Shaping a nanobody against a bacterial STAS domain

The surface this nanobody covers runs across a helix of its target, a bacterial STAS domain-containing protein, and onto a neighboring loop and strands. It mixes nonpolar side chains with polar and positively charged ones.

Target sequence: MERIPILRMGDLLLVTIQVDMHDRLAMQLQDDLTERIVSDGAKGVLIDISALDLVDSFIGRMISNTAAMARVLDARTVVVGMQPAVAITLVELGLTLHGVKTALNVEKGMALLGKSYR

Starting nanobody: QVQLQESGGGLVQPGSSLRLSCAASGFTFDDYLIAWVRQAPGKGPEWVSSISADGGYPWYATSVKGRFSISRDNPSKTLYLQMNSLRPEDSAVYYCARADYSDDDPDLVYRGQGTQVTVSS

Structure prediction before any mutation:
Amino acid sequence: MERIPILRMGDLLLVTIQVDMHDRLAMQLQDDLTERIVSDGAKGVLIDISALDLVDSFIGRMISNTAAMARVLDARTVVVGMQPAVAITLVELGLTLHGVKTALNVEKGMALLGKSYR
Amino acid sequence: QVQLQESGGGLVQPGSSLRLSCAASGFTFDDYLIAWVRQAPGKGPEWVSSISADGGYPWYATSVKGRFSISRDNPSKTLYLQMNSLRPEDSAVYYCARADYSDDDPDLVYRGQGTQVTVSS
Repeated sequence: MERIPILRMGDLLLVTIQVDMHDRLAMQLQDDLTERIVSDGAKGVLIDISALDLVDSFIGRMISNTAAMARVLDARTVVVGMQPAVAITLVELGLTLHGVKTALNVEKGMALLGKSYR
Repeated sequence: QVQLQESGGGLVQPGSSLRLSCAASGFTFDDYLIAWVRQAPGKGPEWVSSISADGGYPWYATSVKGRFSISRDNPSKTLYLQMNSLRPEDSAVYYCARADYSDDDPDLVYRGQGTQVTVSS
């Protein structure tokens, strides 16, 4: 059974999005992530999309839902590794990432989340 | 100004159904993913379900999958939650929510006053 790994990094969880993402895999990730945020007491989620050179409306919607879901559970989300072409596509899809922060890489994303945990 | 108003709650027996509504105003409803969140007394918020802005992609918490159905009607700016096979553990105040991120207020979520759902024999 295929699952996206969720890495624990202290108070944060890291997820890497793959190019072959499909509906069932995305739903399993949503289920796993909600469980892990609560069980681990996670304060933040890093979504690494550096493997993506192209994004569609399905991936964009999944990112938006993940951020909204995490926020409701008192965890903050930062998207990292976004390539310029992907950023343009997300804006064109109407996913302005309103309510989602972005950072260059995992280190910068962790720094953003550290500022939010004072 | 963003306004969300929930309705449709009530006191019902286990196994019953209810349909919740959420009327939205003060923002471009069609642009936003909206979620249902519930909160029982003395507990933290629990995400229940979300739906994409265009209504094409619903998501459900494991605890409600197969029993609840989320939908939206963008022309009428209304969100719905059909709740079937209700259980006592579904008892809570239900909110529809649009979560915005803010560096200055980590708890900022737009939601209404909620509607009470009580499932008891």

Residues are numbered sequentially along each chain, without an antibody numbering scheme. At the start, the nanobody's framework residues Val37 and Trp47 lie against target Val72 and Met69, CDR1 and CDR2 gather around target Arg61 and Asn65, and CDR3 reaches target Arg71, Arg76 and Lys101. All structures and binding effects here are computed, and only experiments could confirm them.

What happens when the nanobody's CDR3 takes the substitution Tyr101 to Gln?

Prediction: This variant is predicted to bind better than the start. The tyrosine rests against target Arg76, Gly99 and Lys101. Glutamine stays against Gly99 and forms hydrogen bonds to the target backbone at Thr77 and Gly99, which may outweigh losing both the ring and a backbone hydrogen bond between binder Asp100 and target Arg71. The variant becomes the running best.

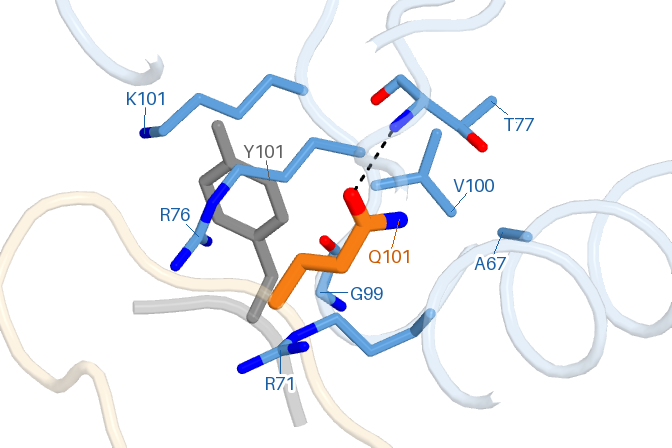
Tyr101 to Gln, with the old side chain gray, the new one orange, and target residues including Arg76, Thr77 and Gly99 blue. Here and below, any dashes link polar atoms that lie close in one sampled model; some don't hold up in repeat predictions, and the text doesn't count them.

What about Asp31 to Arg in CDR1, with Ala99 to Leu and Asp100 to Asn in CDR3?

Prediction: Predicted binding is stronger, and all three substitutions carry forward. Leucine keeps alanine's contacts with target Ala68 and Arg71 and extends to Ala67, His98 and Gly99. Binder positions 31 and 100 only graze the target before and after. Elsewhere, binder Trp47 gains contact with target Val72, while binder Gln101 loses its bond to target Thr77 and binder Asp103 its salt bridge to target Lys101. Fuller packing may help, but no single substitution can be credited.

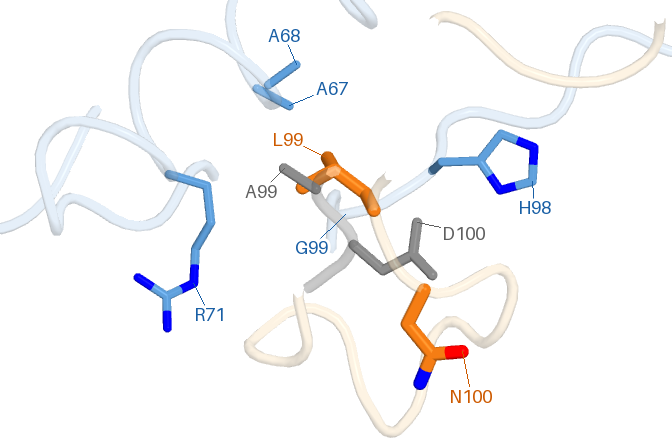
Ala99 to Leu and Asp100 to Asn beside target Ala68, Arg71, His98 and Gly99.

How does Asp54 to Arg in CDR2 fare alongside Asp107 to Glu in CDR3?

Prediction: The pair is predicted to bind far worse, and the nanobody cannot be reliably placed on the target. In the running best, Asp54 forms a salt bridge with target Arg61, and Asp107 pairs with target Arg71 and Arg76. Arginine at 54 would face a like charge, while glutamate keeps its charge but holds it farther out. Repulsion is a plausible cause, though either change could contribute.

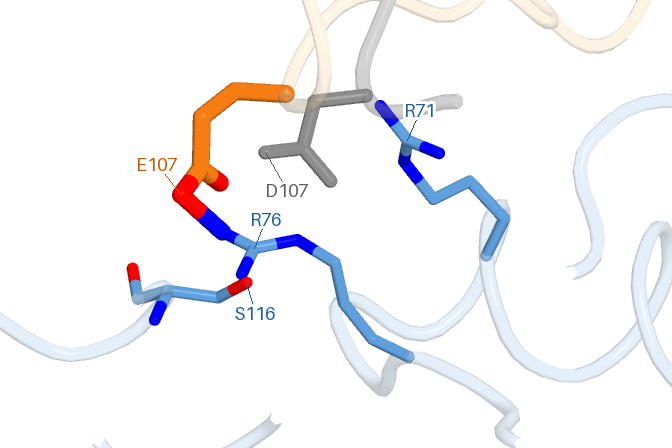
Asp107 to Glu near target Arg71, Arg76 and Ser116.

What follows from Tyr32 to Ser in CDR1, plus Ser52 to Arg and Asp54 to Asn in CDR2?

Prediction: Predicted binding is much weaker than for the running best, with no trustworthy model of the complex. Binder Tyr32 lies against target His98, and Ser52 and Asp54 both meet target Arg61. The variant removes that arginine's acidic partner and puts a bulky positive side chain beside it, probably an unfavorable combination.

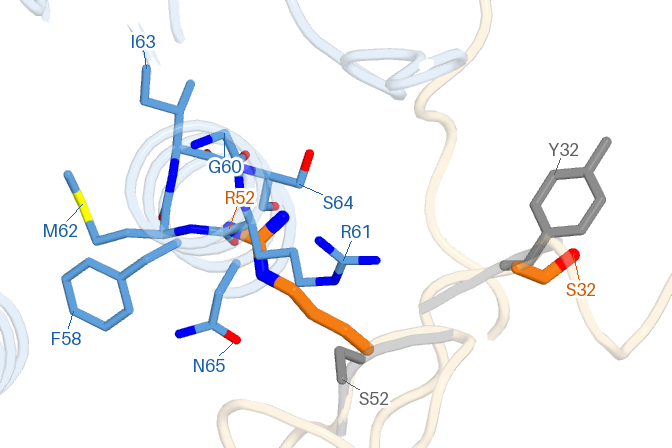
Ser52 to Arg and Tyr32 to Ser, laid onto the earlier pose, with target Phe58, Arg61 and Asn65.

And Tyr57 to Arg in CDR2, with Asp103 to Glu and Pro106 to Asp in CDR3?

Prediction: This variant is predicted to bind far worse, and its position on the target is uncertain. Binder Tyr57 leans on target Phe58 and Arg61, whereas Asp103 and Pro106 only brush target Lys101. Trading an aromatic ring for a positive charge near Arg61 may hurt, as may removing a proline that restrains CDR3.

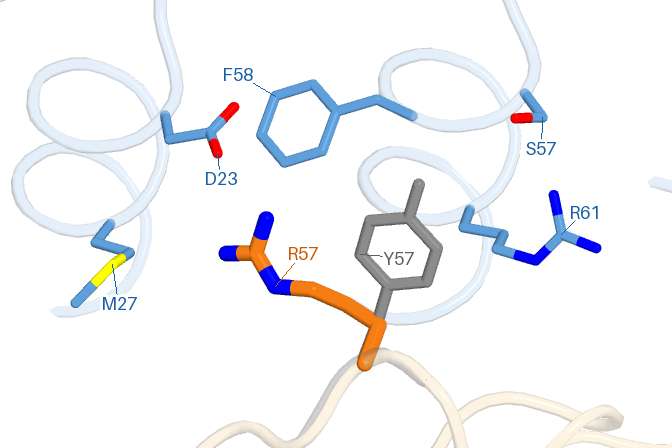
Tyr57 to Arg, laid onto the earlier pose, near target Met27, Phe58 and Arg61.

What does Tyr32 to Ser do when paired with Asp107 to Trp?

Prediction: The variant is predicted to bind better and becomes the running best. Serine gives up the tyrosine's contact with target His98. Tryptophan sacrifices the salt bridges to target Arg71 and Arg76 but keeps the backbone hydrogen bond to Arg71. It spreads over target Arg76, Thr77, Val78, Lys101 and Leu113 and adds a hydrogen bond to the Thr77 backbone. A broad indole suits the hydrocarbon stems of arginine and lysine as well as valine and leucine, which may explain the gain, although the two substitutions are not separated.

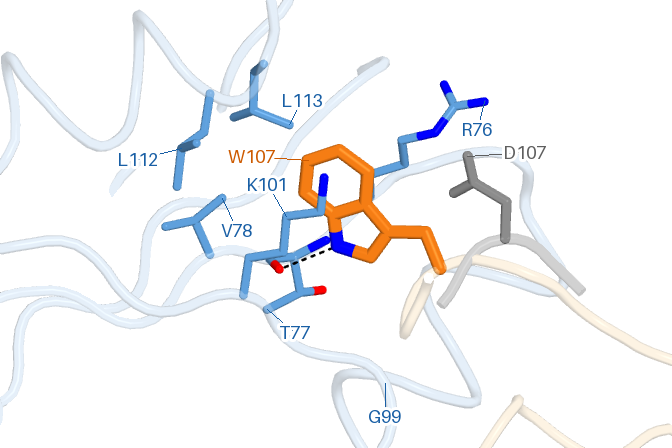
Asp107 to Trp among target Arg76, Thr77, Val78, Lys101 and Leu113.

How do Leu33 to Phe in CDR1 and Tyr57 to Arg work out together?

Prediction: Predicted binding is weaker, so neither is kept. Phenylalanine retains leucine's contacts with target Ser64 and Asn65 and adds Ala68 and His98. Arginine exchanges the tyrosine's packing against target Phe58 for a salt bridge to target Asp23. The added contacts apparently do not repay what is lost.

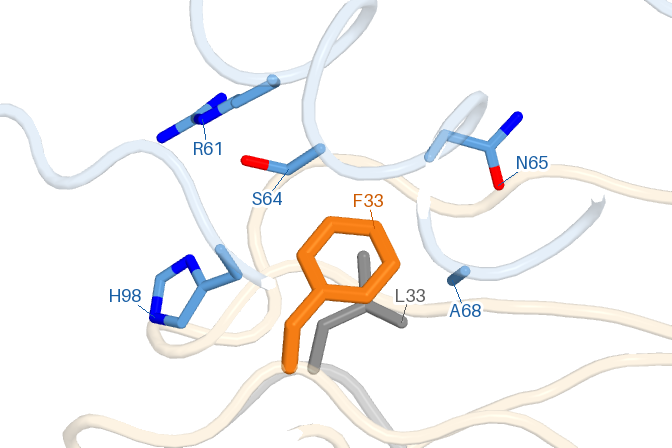
Leu33 to Phe beside target Ser64, Asn65, Ala68 and His98.

What comes of Tyr57 to Phe and Trp59 to Asn in CDR2, with Trp107 to Asp?

Prediction: The result is predicted to bind far worse, and no dependable bound arrangement emerges. In the running best, Tyr57 meets target Phe58, Trp59 covers target Arg61 and Asn65, and Trp107 lies on the strands. Phenylalanine preserves a ring, so replacing both tryptophans with small polar residues seems the likelier problem.

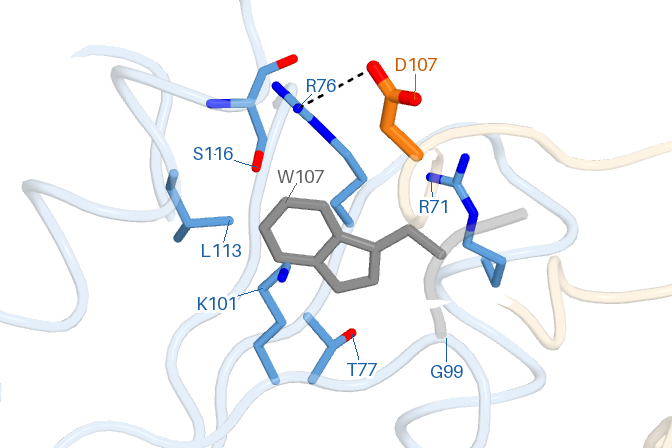
Trp107 to Asp near target Arg71, Arg76, Thr77 and Lys101.

What does Tyr57 to Arg do alone?

Prediction: It makes predicted binding much weaker. The contact with target Phe58 disappears, and the arginine instead lies against target Asp31, pairs with target Asp32 and approaches the like charge of target Arg3. Binder Pro106 also loses touch with target Gly99. A new salt bridge again appears to be a poor replacement for the tyrosine's packing.

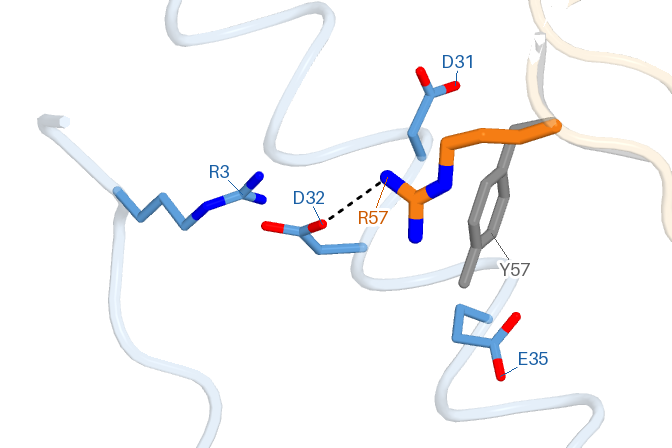
Tyr57 to Arg, with the old binder laid onto the new pose, near target Arg3, Asp31 and Asp32.

What is the effect of Leu33 to Arg, Asn100 to Thr and Trp107 to Asp?

Prediction: Together they are predicted to bind far worse, leaving the new contacts unknown. Binder Asn100 only skims target Gly99, but Leu33 sits on target Ser64 and Asn65, where a long charged side chain may fit poorly. Losing the Trp107 packing probably adds to the cost, though earlier designs accommodate aspartate there.

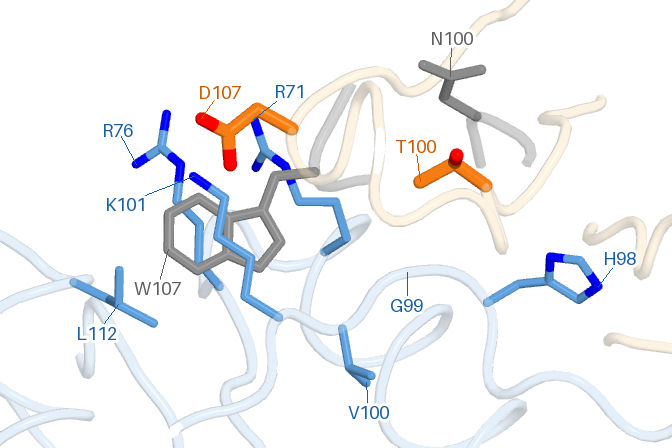
Trp107 to Asp and Asn100 to Thr, laid onto the earlier pose, with target Arg71, Arg76, Gly99 and Lys101.

How about Arg31 to Asn with Trp59 to Thr?

Prediction: This pair is predicted to bind worse than the running best. Binder position 31 goes from a glancing contact with target His98 to a backbone hydrogen bond. Threonine, however, scarcely reaches target Gln30 and Asn65, where tryptophan covers Arg61 and Asn65. The lost coverage of the helix likely outweighs the new bond.

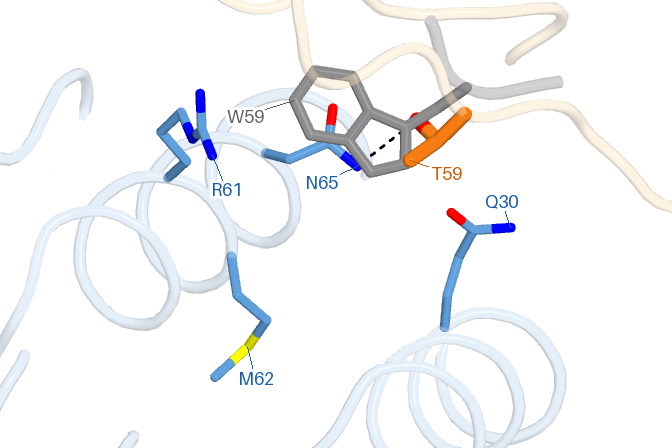
Trp59 to Thr beside target Gln30, Arg61 and Asn65.

Where do Ser52 to Asn, Tyr57 to His and Pro106 to Thr lead?

Prediction: Predicted binding is far weaker, and the complex is too uncertain to read. Binder Ser52 lightly touches target Arg61, Tyr57 meets target Phe58, and Pro106 now nestles against target Gly99, Val100 and Lys101. A smaller, more polar ring at 57 and a looser CDR3 could both matter.

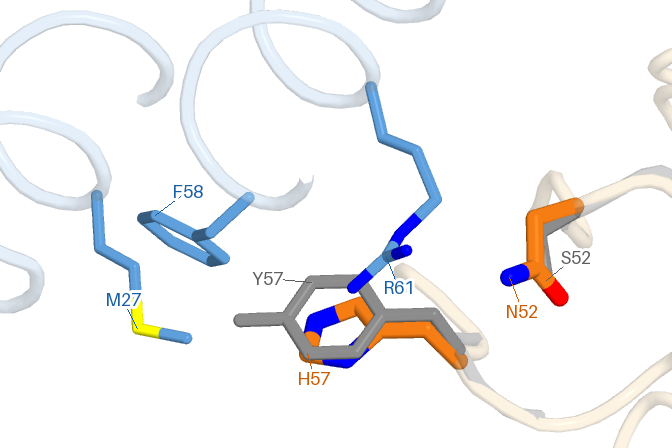
Tyr57 to His and Ser52 to Asn, laid onto the earlier pose, near target Met27, Phe58 and Arg61.

What if CDR3 takes Leu99 to Ala and Gln101 to Phe?

Prediction: The variant is predicted to bind much worse. Alanine loses leucine's contacts with target Ala68, Arg71 and Gly99, while phenylalanine lies against target His98 just as glutamine does. These contacts alone cannot show which substitution is responsible.

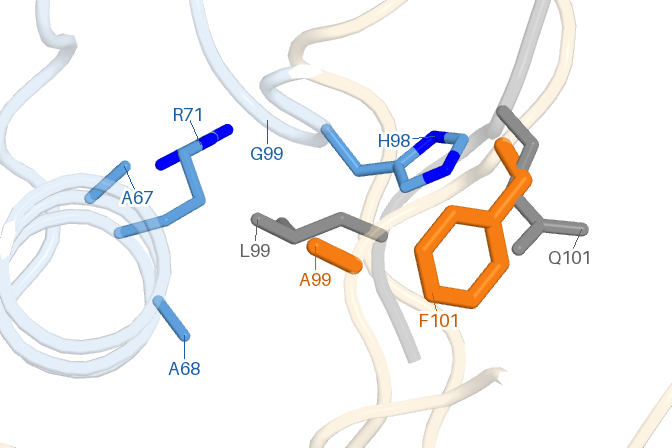
Leu99 to Ala and Gln101 to Phe beside target Ala68, Arg71, His98 and Gly99.

And Leu99 to Ala by itself?

Prediction: Predicted binding is essentially unchanged, and the running best stays as it is. Alanine retains only a faint contact with target Gly99, so leucine's packing on the helix seems dispensable. That points to Phe101 as the liability in the previous variant, at least alongside Ala99, for reasons its contacts do not reveal.

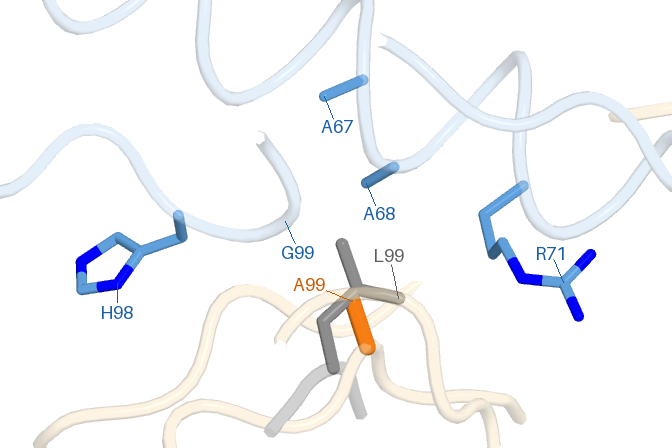
Leu99 to Ala near target Ala68, Arg71 and Gly99.

What happens when Leu99 to Ala joins Pro58 to Ala in CDR2 and Val109 to Leu in CDR3?

Prediction: Stronger predicted binding makes this the running best, with all three substitutions kept. Valine at 109 hardly reaches target Arg71, whereas the longer leucine settles against Arg71 and Val72. Binder Ala99 again just skims target Gly99, and position 58 has no lasting target contact as either residue. The added nonpolar packing is a plausible explanation, but removing the proline could also help indirectly.

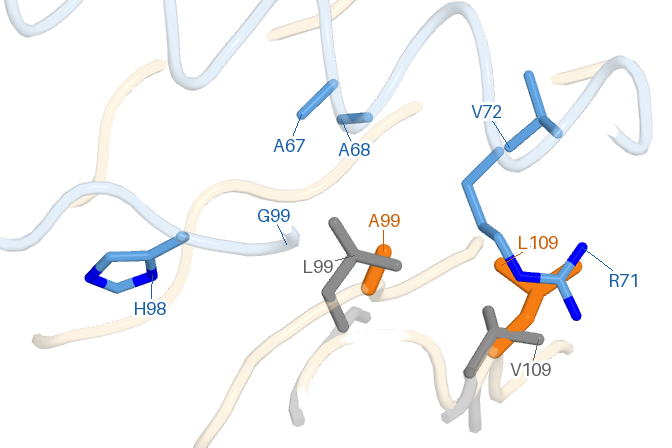
Leu99 to Ala and Val109 to Leu with target Ala68, Arg71, Val72 and Gly99.

How does Trp107 to Val compare?

Prediction: It is predicted to bind far worse than the running best. The nanobody shifts to a different pose, in which valine touches target Arg71 without the tryptophan's hydrogen bonds or strand contacts. A short, branched side chain seems unable to span this patch.

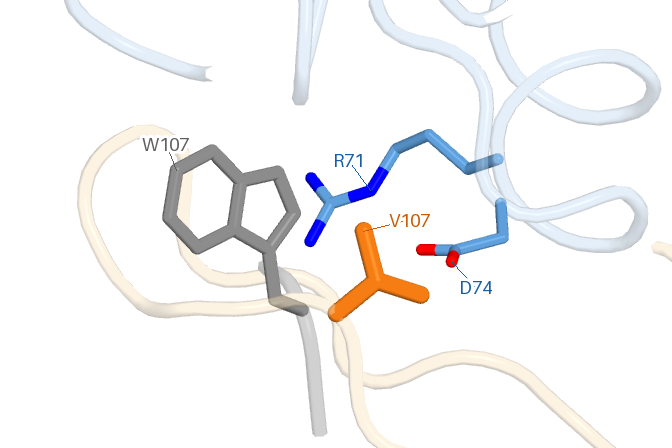
Trp107 to Val, with the old binder laid onto the new pose, near target Arg71 and Asp74.

What results from Arg31 to Pro, Leu33 to Val and Pro106 to Asp?

Prediction: Predicted binding is much weaker, with no credible placement of the nanobody. Binder Arg31 makes little contact with target His98, but proline could reshape CDR1. Valine would shorten the reach toward target Ser64 and Asn65, and aspartate would put a charge where Pro106 fits against target Gly99, Val100 and Lys101. Any of these could contribute.

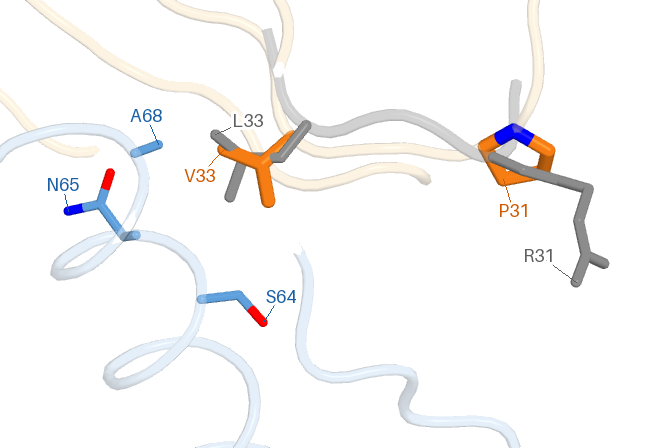
Leu33 to Val and Arg31 to Pro, laid onto the earlier pose, with target Ser64, Asn65 and Ala68.

What does Trp107 to Leu do?

Prediction: This variant is predicted to bind far worse and has no well-defined bound position. Leucine is nonpolar but lacks the indole's flat face and hydrogen bond donor. Hydrophobicity alone therefore appears insufficient for the patch around target Arg76, Thr77 and Leu113.

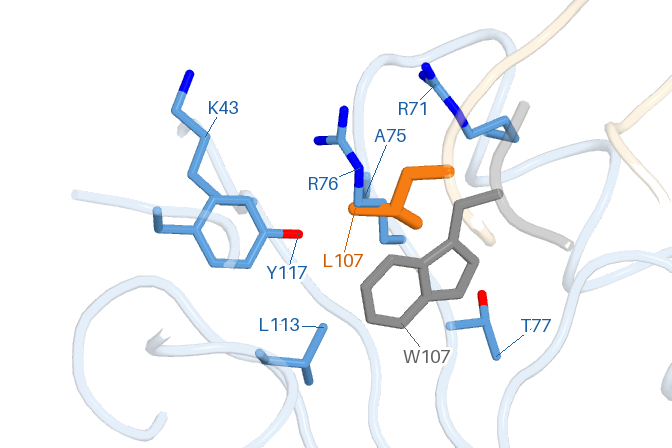
Trp107 to Leu, laid onto the earlier pose, near target Arg71, Arg76, Thr77 and Leu113.

The best design overall carries Asp31 to Arg, Tyr32 to Ser, Pro58 to Ala, Asp100 to Asn, Tyr101 to Gln, Asp107 to Trp and Val109 to Leu, with position 99 back at its original alanine. It is predicted to bind far better than the start, and its interface is modelled with confidence.

Final nanobody: QVQLQESGGGLVQPGSSLRLSCAASGFTFDRSLIAWVRQAPGKGPEWVSSISADGGYAWYATSVKGRFSISRDNPSKTLYLQMNSLRPEDSAVYYCARANQSDDDPWLLYRGQGTQVTVSS

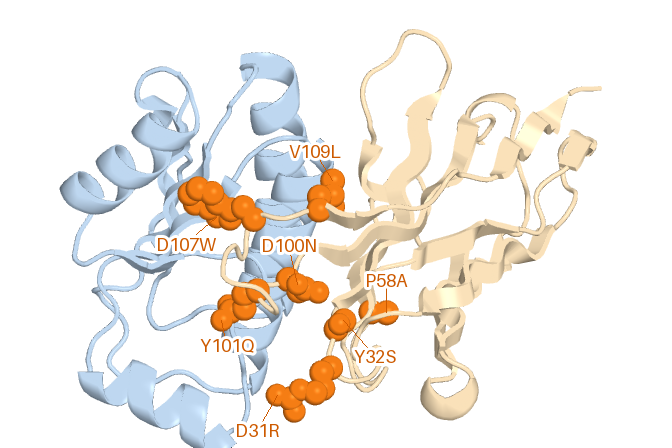
The whole final complex, with the target pale blue, the binder pale orange and side chains that differ from the start as orange spheres.

In CDR3, the predictions favor tryptophan at 107, covering the target's strands and hydrogen bonding to the backbone of target Thr77. They favor keeping its nonpolar neighbors too: Pro106 against target Gly99 through Lys101, and Leu109 against target Arg71 and Val72, although neither is tested alone.

Along the helix, they favor aromatic Tyr57 and Trp59 over target Arg61, and Leu33 against target Ser64 and Asn65. Unvaried binder residues complete the interface: Val37 and Trp47 cover target Val72, and Ser50, Tyr60 and Thr62 form hydrogen bonds to target Asn65, Gln30 and Asp31, respectively.

The predictions argue most directly against smaller aliphatic residues at binder position 107 and arginine at 57. With less certainty, since those substitutions come in groups, they also disfavor positive charge at 52 or 54, small polar residues at 59, phenylalanine at 101, and replacing Leu33 or Pro106.